# Reading a nanobody interface on NatC, mutation by mutation

The surface this nanobody covers on N-terminal methionine N(alpha)-acetyltransferase NatC, from Pleosporineae, combines a tyrosine-rich loop and helix with strands bearing both nonpolar and charged side chains. Every structure and outcome described here is computed, and none has been checked by experiment.

Target sequence: MADSNHGGGAAKEAVELSYVQYEGTQEEQYLPSIRQLIGKDLSEPYSIYVYRYFLYQWGDLCFMTLDKDDNLIGVIISKLEPHRSGTYRGYIAMLAVQESYRGKGIASKLVSMAIDAMAARNADEVVLETEITNTASLKLYERLGFLRSKKLHRYYLNGNAAYRLILYLKEGTALKRPEGGHMHDMGMGMSDMQCVDEAGLIL

Starting nanobody: EVQLVESGGGLVQPGRSLTLSCAASGFTFSFIFMGWYRQAPGKQRELVAAIIDTTLKYADSVKGRFTISRDNAKNSIYLQMNSLRPEDTALYYCAAQSILLGRSYWGQGTQVTVSS

This is the structural model for those sequences.
Amino acid sequence: MADSNHGGGAAKEAVELSYVQYEGTQEEQYLPSIRQLIGKDLSEPYSIYVYRYFLYQWGDLCFMTLDKDDNLIGVIISKLEPHRSGTYRGYIAMLAVQESYRGKGIASKLVSMAIDAMAARNADEVVLETEITNTASLKLYERLGFLRSKKLHRYYLNGNAAYRLILYLKEGTALKRPEGGHMHDMGMGMSDMQCVDEAGLIL
Amino acid sequence: EVQLVESGGGLVQPGRSLTLSCAASGFTFSFIFMGWYRQAPGKQRELVAAIIDTTLKYADSVKGRFTISRDNAKNSIYLQMNSLRPEDTALYYCAAQSILLGRSYWGQGTQVTVSS
């Protein structure tokens, strides 16, 4: 894909951006835009039920960036639930910012808002998974203090490995190494508990 | 490469049952979504049943007659279709969606024909 950043001189931060928490009464207004923004490719969007799974249960952990005309500029989708290791674990499932608005700190602010909301709800940690080649994602999260806790391998060589990144929010949690939980994420979207650490690298 | 392979379609009489199977291969990560869609001639593809994480979803038209289940050890889902009606005639597709890879995956489909 060619560089689609068009003329970075237009539509600067002088544009009034607002950051708002998702509310369920806004589904008809915003869900189509959220699907389009996250999907990148209209021909392969996620099922609406994937978005509803997150938004119905954890809409208060999902945040949007809007312009002055209420157009969706960015979105983060998160969840928070007990983890089998005994911790209360936040999970960042999706993060997207419109291409023309990238490089302005919008993604970092959305992540910080989600982290703050999860921390206010007594989360012990926040995790996410990203492909090892996604340099922008790694930079973003590592600058916010996330650590690489685990490498997730594929048992076929048709794709990239991934990292699980973790941010500890409480001192006791930070003293335990990531595998101090010894347990895998249960249903944290990207991996099942068995395949992630036992698949072995076939490379 | 991720592959989804459906099986179990066929021709059946109204009121009978079929079980569809979908096996996923080539992937070590879990899918947030696995489910069944169907498309009848001249109609839009519609969701029939799905597992989203641990939550089950059914289309209203099949609720009480169809049951989706999953065998994690085999990376497979199943659709038990009971009390089949002519309007259940369609090409049935398995779909899976991965947040990590940012993609949806589709099988090639298996035909179910309920002749009246």

Numbering runs sequentially along each chain and follows no antibody scheme. All mutations are in the binder, which starts with its three binding loops on the target: CDR1 reaches target Val50 and Arg154, CDR2 lies against target Tyr49 and Tyr53, and CDR3 stretches from target Tyr46 to the strands.

## Step 1

What happens when p.Phe33Gly removes a ring from CDR1 and p.Gly102Ile adds a branched side chain to CDR3?

Result: The pair scores far below the starting design, with no reliable placement on the target. Binder Phe33 originally rests on target Ser47 and Val50, while binder Gly102 grazes target Tyr46. Lost packing or new crowding could each be responsible.

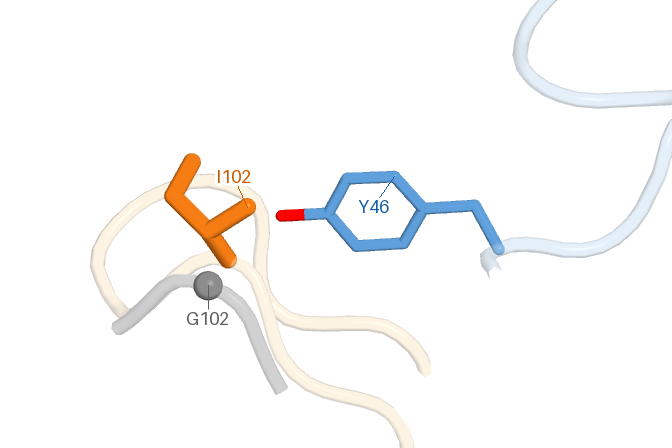
Binder p.Gly102Ile near target Tyr46, overlaid on the earlier pose, with the old side chain gray, the new one orange and target residues blue. Throughout, dashed lines are the polar contacts of just the one model drawn; the text follows the consensus of the predictions, so the two can differ.

## Step 2

How does p.Ile52Met, a swap between nonpolar residues in CDR2, fare?

Result: The calculation strongly disfavors it and finds no dependable pose. Binder Ile52 sits against target Tyr49 and Tyr53. Its compact, branched shape may fit those rings better than a long, flexible methionine.

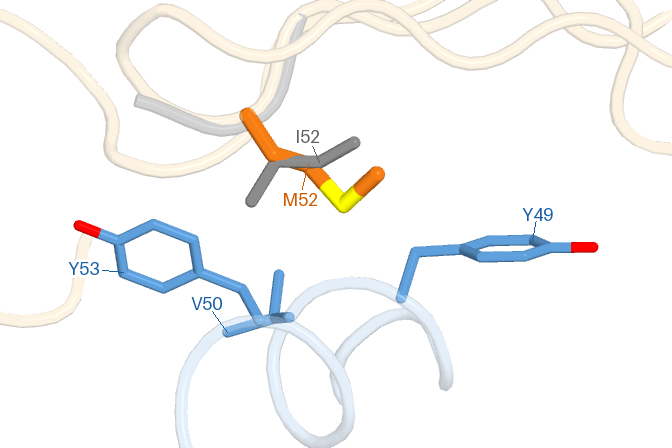
Binder p.Ile52Met overlaid on the earlier pose, beside target Tyr49, Val50 and Tyr53.

## Step 3

What follows from removing a CDR2 charge with p.Lys57Ile?

Result: The variant is expected to be a stronger binder and becomes the running best. Both side chains contact target Tyr49, but isoleucine may offer the ring a better nonpolar surface. The binder also shifts, adding a hydrogen bond from its Gln97 to the backbone of target Pro45 and bringing its Trp106 against target Glu44.

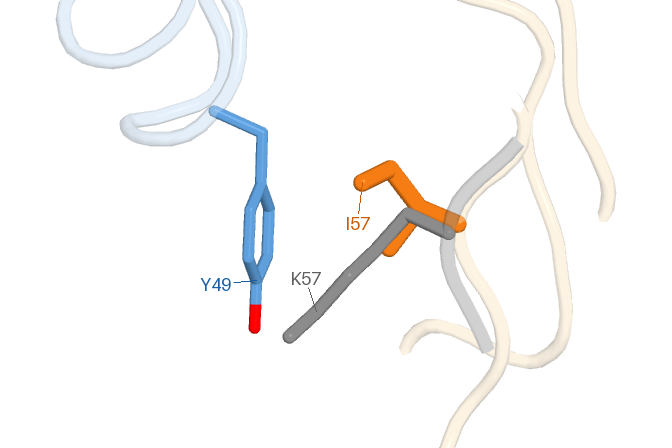
Binder p.Lys57Ile beside target Tyr49.

## Step 4

In CDR1, p.Phe27Tyr adds a hydroxyl and p.Ser30Gly removes a side chain. Where does this pair rank?

Result: It scores above the running best, and both mutations are kept. Binder position 27 trades a faint contact with target Tyr155 for one with Tyr156. Binder position 30, previously without a steady partner, now brushes target Ala199. The pose moves, and binder Ile52 loses contact with target Val50. These contacts do not explain the gain.

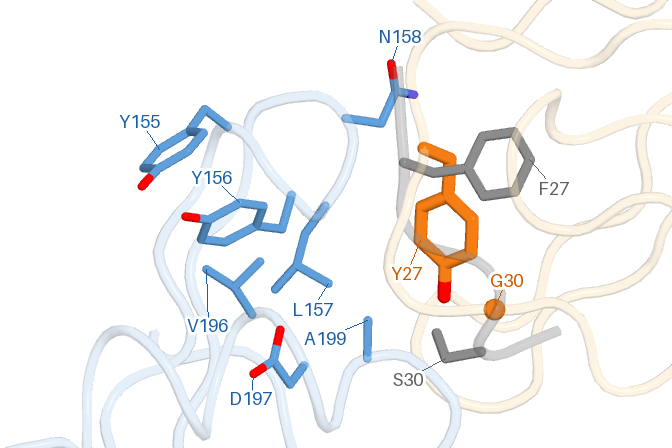
Binder p.Phe27Tyr and p.Ser30Gly with target Tyr155, Tyr156 and Ala199.

## Step 5

What if p.Thr54Gly in CDR2 accompanies p.Leu100Tyr in CDR3?

Result: This variant is heavily disfavored. Binder position 54 has no steady target contact either way, and binder Tyr100 meets target Glu129, Thr130 and Ala162 as leucine does. The pose shifts, however, and binder Gln97 loses its hydrogen bond to target Pro45. The bulkier ring or a more flexible CDR2 could be the cause.

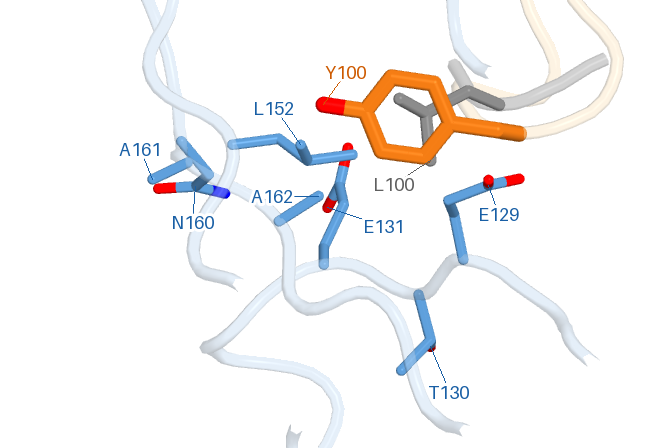
Binder p.Leu100Tyr among target Glu129, Thr130 and Ala162.

## Step 6

How does the interface respond to an acidic residue in CDR3, p.Ile99Glu?

Result: A much weaker binder is expected, and its placement is uncertain. In the running best, binder Ile99 nestles against target Phe54, Ala93 and Ile202. A carboxylate there would probably give up water without finding a compensating partner.

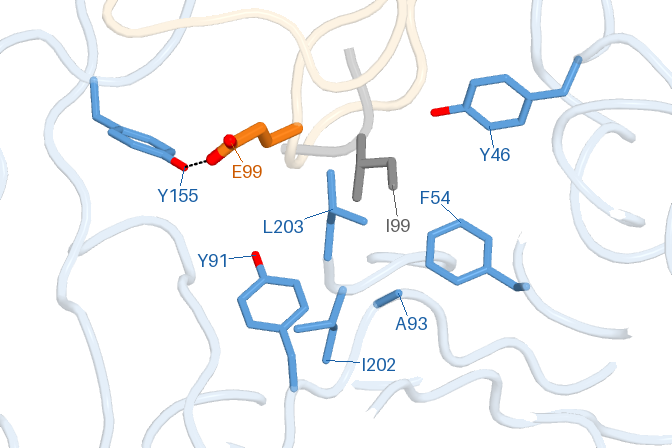
Binder p.Ile99Glu with target Phe54, Ala93 and Ile202.

## Step 7

What comes of combining p.Phe29Pro in CDR1 with p.Asp53Asn in CDR2?

Result: The combination scores below the running best. Binder Phe29 contacts target Leu152 and Ala199, whereas proline contacts target Leu157. Binder Asn53 preserves the hydrogen bond and packing with target Tyr53 but loses target Leu203. Trading a broad ring for a backbone-constraining proline may be costly, though the two effects cannot be separated.

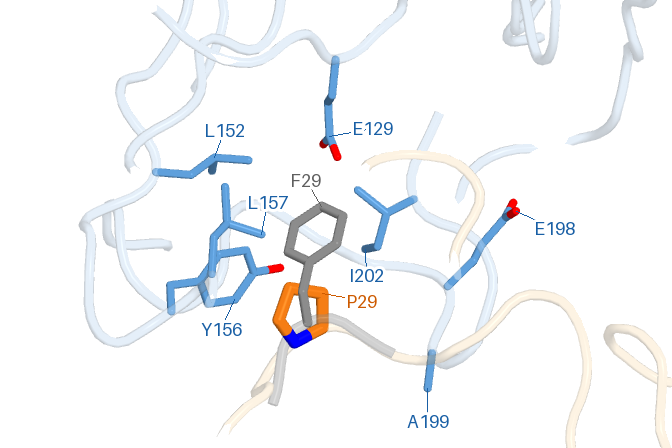
Binder p.Phe29Pro near target Leu152, Leu157 and Ala199.

## Step 8

Within CDR3, p.Ile99Leu moves a branch point and p.Gly102Arg adds a long, charged side chain. What is their joint effect?

Result: The calculation favors the pair, which joins the running best. Binder Leu99 keeps target Phe54 and Ile202, gives up Ala93, and adds Tyr46, Met94 and Leu201. Binder Arg102 leans on target Leu42, replacing glycine's backbone hydrogen bond with target Ser43.

As the pose adjusts, binder Thr28 gains a hydrogen bond to the backbone of target Tyr156, and binder Ile52 regains target Val50. Broader nonpolar packing plausibly helps, but neither mutation can take sole credit.

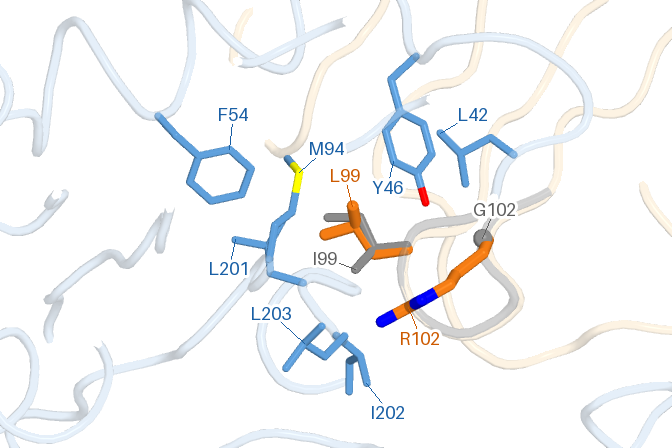
Binder p.Ile99Leu and p.Gly102Arg with target Leu42, Tyr46, Phe54 and Met94.

## Step 9

Suppose p.Tyr27Phe removes the CDR1 hydroxyl while p.Ser104Thr adds a methyl in CDR3. What changes?

Result: The variant scores about level with the running best and is not adopted. Binder Tyr27 lies against target Leu157, while phenylalanine, in a shifted pose, only skims target Tyr156 and Leu157. Serine and threonine at binder position 104 both contact target Glu44. These conservative swaps appear tolerated together.

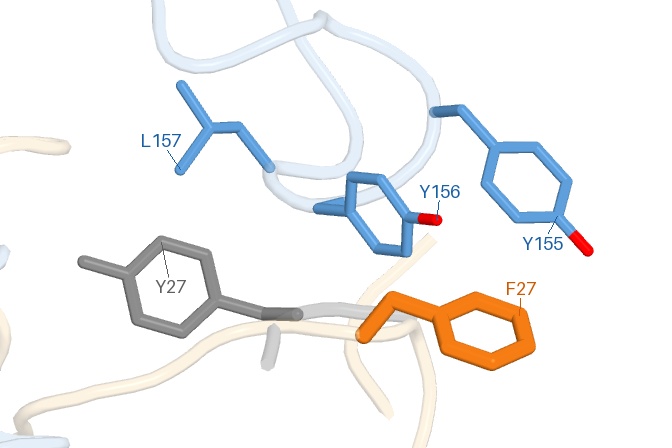
Binder p.Tyr27Phe beside target Tyr155, Tyr156 and Leu157.

## Step 10

What does a large aromatic side chain do in CDR1, as in p.Ile32Trp?

Result: It scores far below the running best. Binder Ile32 fits against target Val50, Tyr53, Phe54 and Leu201. Tryptophan retains the two aromatic partners but exchanges the others for target Lys79 and Tyr91. Its bulk seems to displace the binder, whose Glu1 and Val2 leave target Asn158 and whose Tyr27 leaves target Leu157.

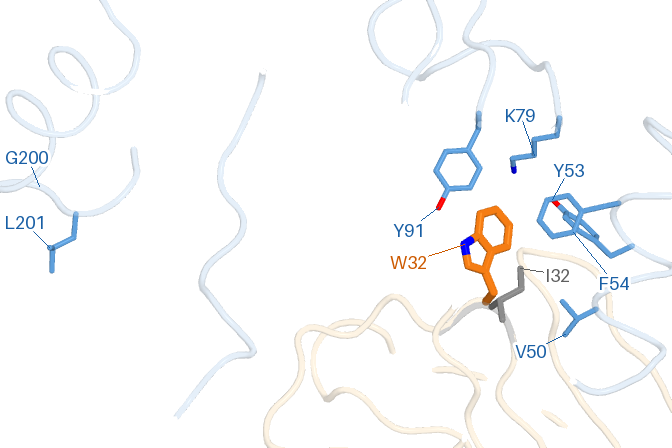
Binder p.Ile32Trp with target Val50, Tyr53, Phe54, Lys79 and Tyr91.

## Step 11

How does p.Leu100Tyr fare when paired with another CDR3 mutation, p.Arg103Ala?

Result: This design is expected to be a weaker binder. Binder Leu100 now contacts target Glu129, Thr130, Leu157, Ala162, Ile202 and Leu203. Tyrosine keeps only Ala162 of these, adding packing against target Leu152 and a hydrogen bond to its backbone. Binder position 103 hardly reaches target Tyr46 in either form.

The binder moves, its Thr28 meeting target Tyr155 while its Glu1, Val2 and Tyr27 lose their contacts. The new hydrogen bond apparently does not repay the lost packing.

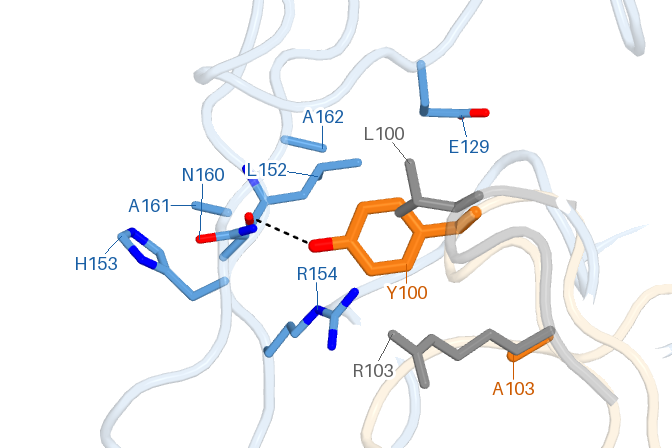
Binder p.Leu100Tyr and p.Arg103Ala with target Glu129, Leu152 and Ala162.

## Step 12

What does p.Tyr27Phe do on its own?

Result: The calculation has no clear preference, so binder Tyr27 stays. Phenylalanine leaves target Leu157 and grazes target Tyr155. In the shifted pose, binder Glu1 and Val2 lose target Asn158, and binder Thr28 loses its backbone-to-backbone hydrogen bond with target Tyr156. These contacts seem dispensable here, so their loss alone is unlikely to explain poor outcomes elsewhere.

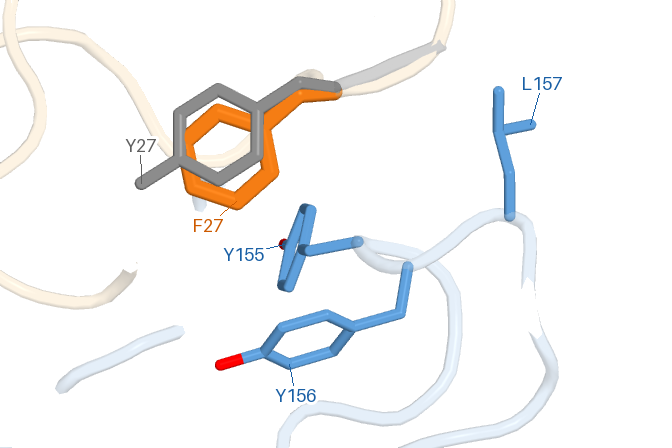
Binder p.Tyr27Phe near target Tyr155, Tyr156 and Leu157.

## Step 13

What happens when p.Gln97Ser and p.Leu100Ser shorten two CDR3 side chains?

Result: The pair is strongly disfavored. Binder Gln97 hydrogen-bonds to the backbone of target Pro45 and Ser47, whereas serine makes only glancing contacts nearby. Binder Ser100 exchanges leucine's extensive packing for target Tyr155.

The repositioned binder gains contacts with target Glu44 and Tyr49 and loses others with target Leu157 and Asn158. Both serines probably lack the reach of the residues they replace.

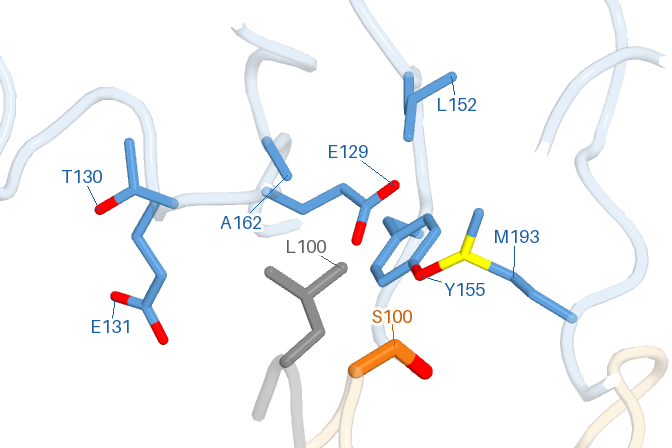
Binder p.Leu100Ser with target Glu129, Thr130, Tyr155 and Ala162.

## Step 14

Where do p.Ile32Leu in CDR1 and p.Ser98Phe in CDR3 leave the design?

Result: They put it far below the running best. Binder Leu32 holds target Val50 and Phe54 but loses Tyr53 and Leu201. Binder position 98 keeps its backbone hydrogen bond to target Tyr46, with no packing gained from the ring. The pose shifts, and binder Glu1, Val2 and Tyr27 lose their contacts. Altered branching or added bulk may spoil the fit.

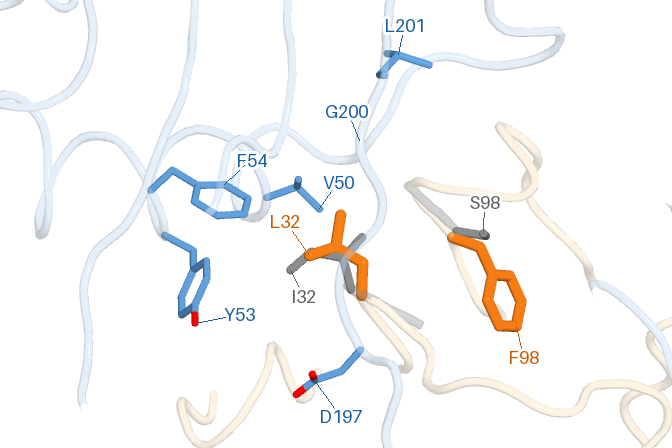
Binder p.Ile32Leu and p.Ser98Phe with target Val50, Tyr53, Phe54 and Leu201.

## Step 15

What is the effect of two smaller side chains, p.Phe29Leu in CDR1 and p.Ile57Thr in CDR2?

Result: Predicted binding is essentially unchanged, and the running best stands. Binder Phe29 contacts target Glu129, Leu152, Leu157 and Ile202, while leucine merely brushes Leu152 in a shifted pose. Binder Thr57 still meets target Tyr49, perhaps because it branches like isoleucine. The contacts do not explain why losing the ring costs so little.

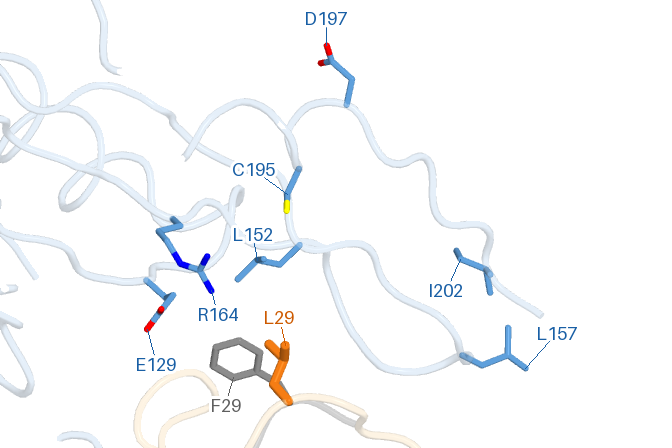
Binder p.Phe29Leu among target Glu129, Leu152, Leu157 and Ile202.

## Step 16

How does an aromatic ring in CDR2, p.Ile52Phe, compare?

Result: The variant is expected to bind much more weakly. Both residues contact target Tyr49, Val50 and Tyr53, but the binder moves, losing contacts with target Asn158 and a backbone hydrogen bond with target Tyr156. Together with the methionine variant, this suggests that the site needs isoleucine's shape as well as its nonpolar character.

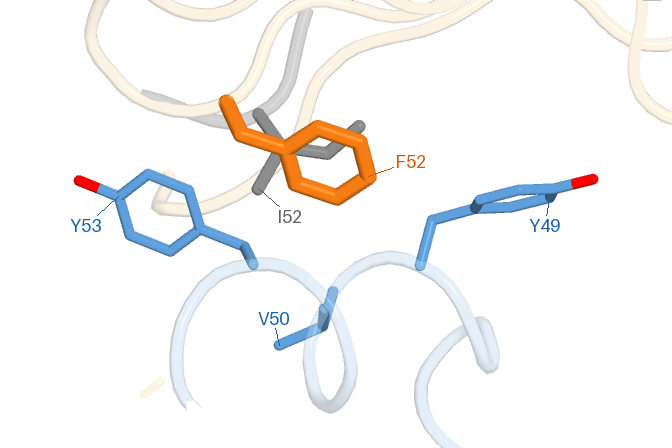
Binder p.Ile52Phe beside target Tyr49, Val50 and Tyr53.

## Step 17

What if p.Phe29Val takes a ring out of CDR1 while p.Arg102Phe puts one into CDR3?

Result: The calculation disfavors this by a wide margin. Binder Val29 trades phenylalanine's partners for target Tyr155. Binder Phe102 keeps target Leu42 and adds Asp41 and Tyr46. In the altered pose, binder Ser104 hydrogen-bonds to the backbone of target Glu44, while binder Glu1, Val2 and Tyr27 lose their contacts. Either mutation could drive the decline.

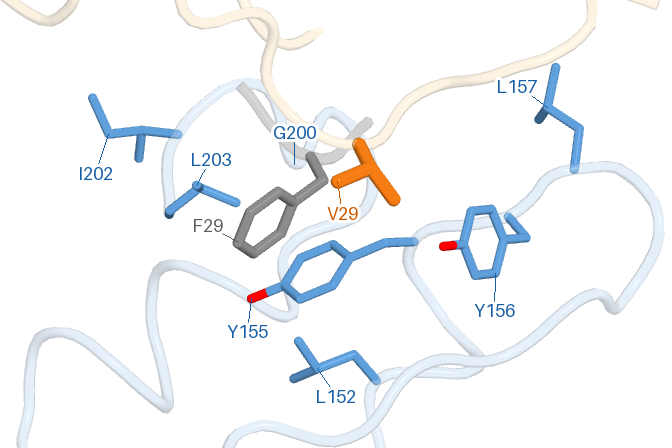
Binder p.Phe29Val with target Leu152, Tyr155, Leu157 and Ile202.

## What this target wants from a binder

The best design in the series comes from step 8 and carries p.Phe27Tyr, p.Ser30Gly, p.Lys57Ile, p.Ile99Leu and p.Gly102Arg. It scores far above the start, and its interface is predicted with confidence.

Final nanobody: EVQLVESGGGLVQPGRSLTLSCAASGYTFGFIFMGWYRQAPGKQRELVAAIIDTTLIYADSVKGRFTISRDNAKNSIYLQMNSLRPEDTALYYCAAQSLLLRRSYWGQGTQVTVSS

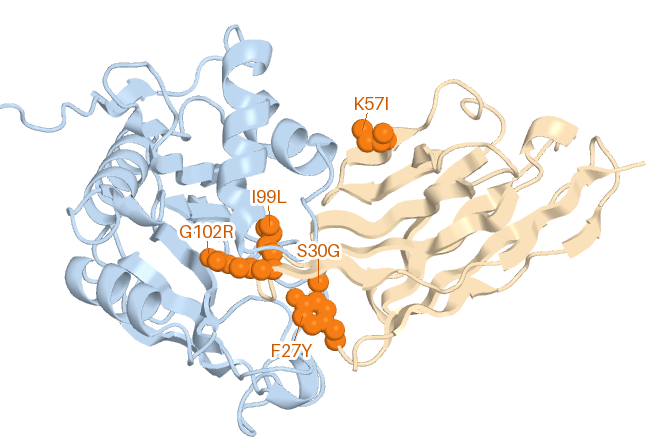
The whole final complex, with the target pale blue, the binder pale orange and side chains that differ from the start shown as orange spheres.

The predictions favor medium-sized, branched nonpolar side chains at the heart of the interface. Binder Ile32 and Ile52 cover the target helix around Val50 and Tyr53, supported by binder Phe33 and an uncharged residue at binder position 57 against target Tyr49. Binder Leu99 fills the nonpolar patch at target Phe54 and Met94, and binder Leu100 spans target Ala162 and Ile202.

The favored design also has polar anchors: binder Gln97 reaches the target backbone at Pro45 and Ser47, and binder Asp53 pairs with target Tyr53 and Lys79. There is some latitude at binder positions 27 (tyrosine or phenylalanine) and, judging from paired mutations, 29 (phenylalanine or leucine), 57 (isoleucine or threonine) and 104 (serine or threonine).

The predictions argue most directly against tryptophan at binder position 32, methionine or phenylalanine at 52, and a negative charge at 99. Paired mutations also caution against stripping down binder Phe33 or Gln97, or replacing binder Leu100 with tyrosine or serine.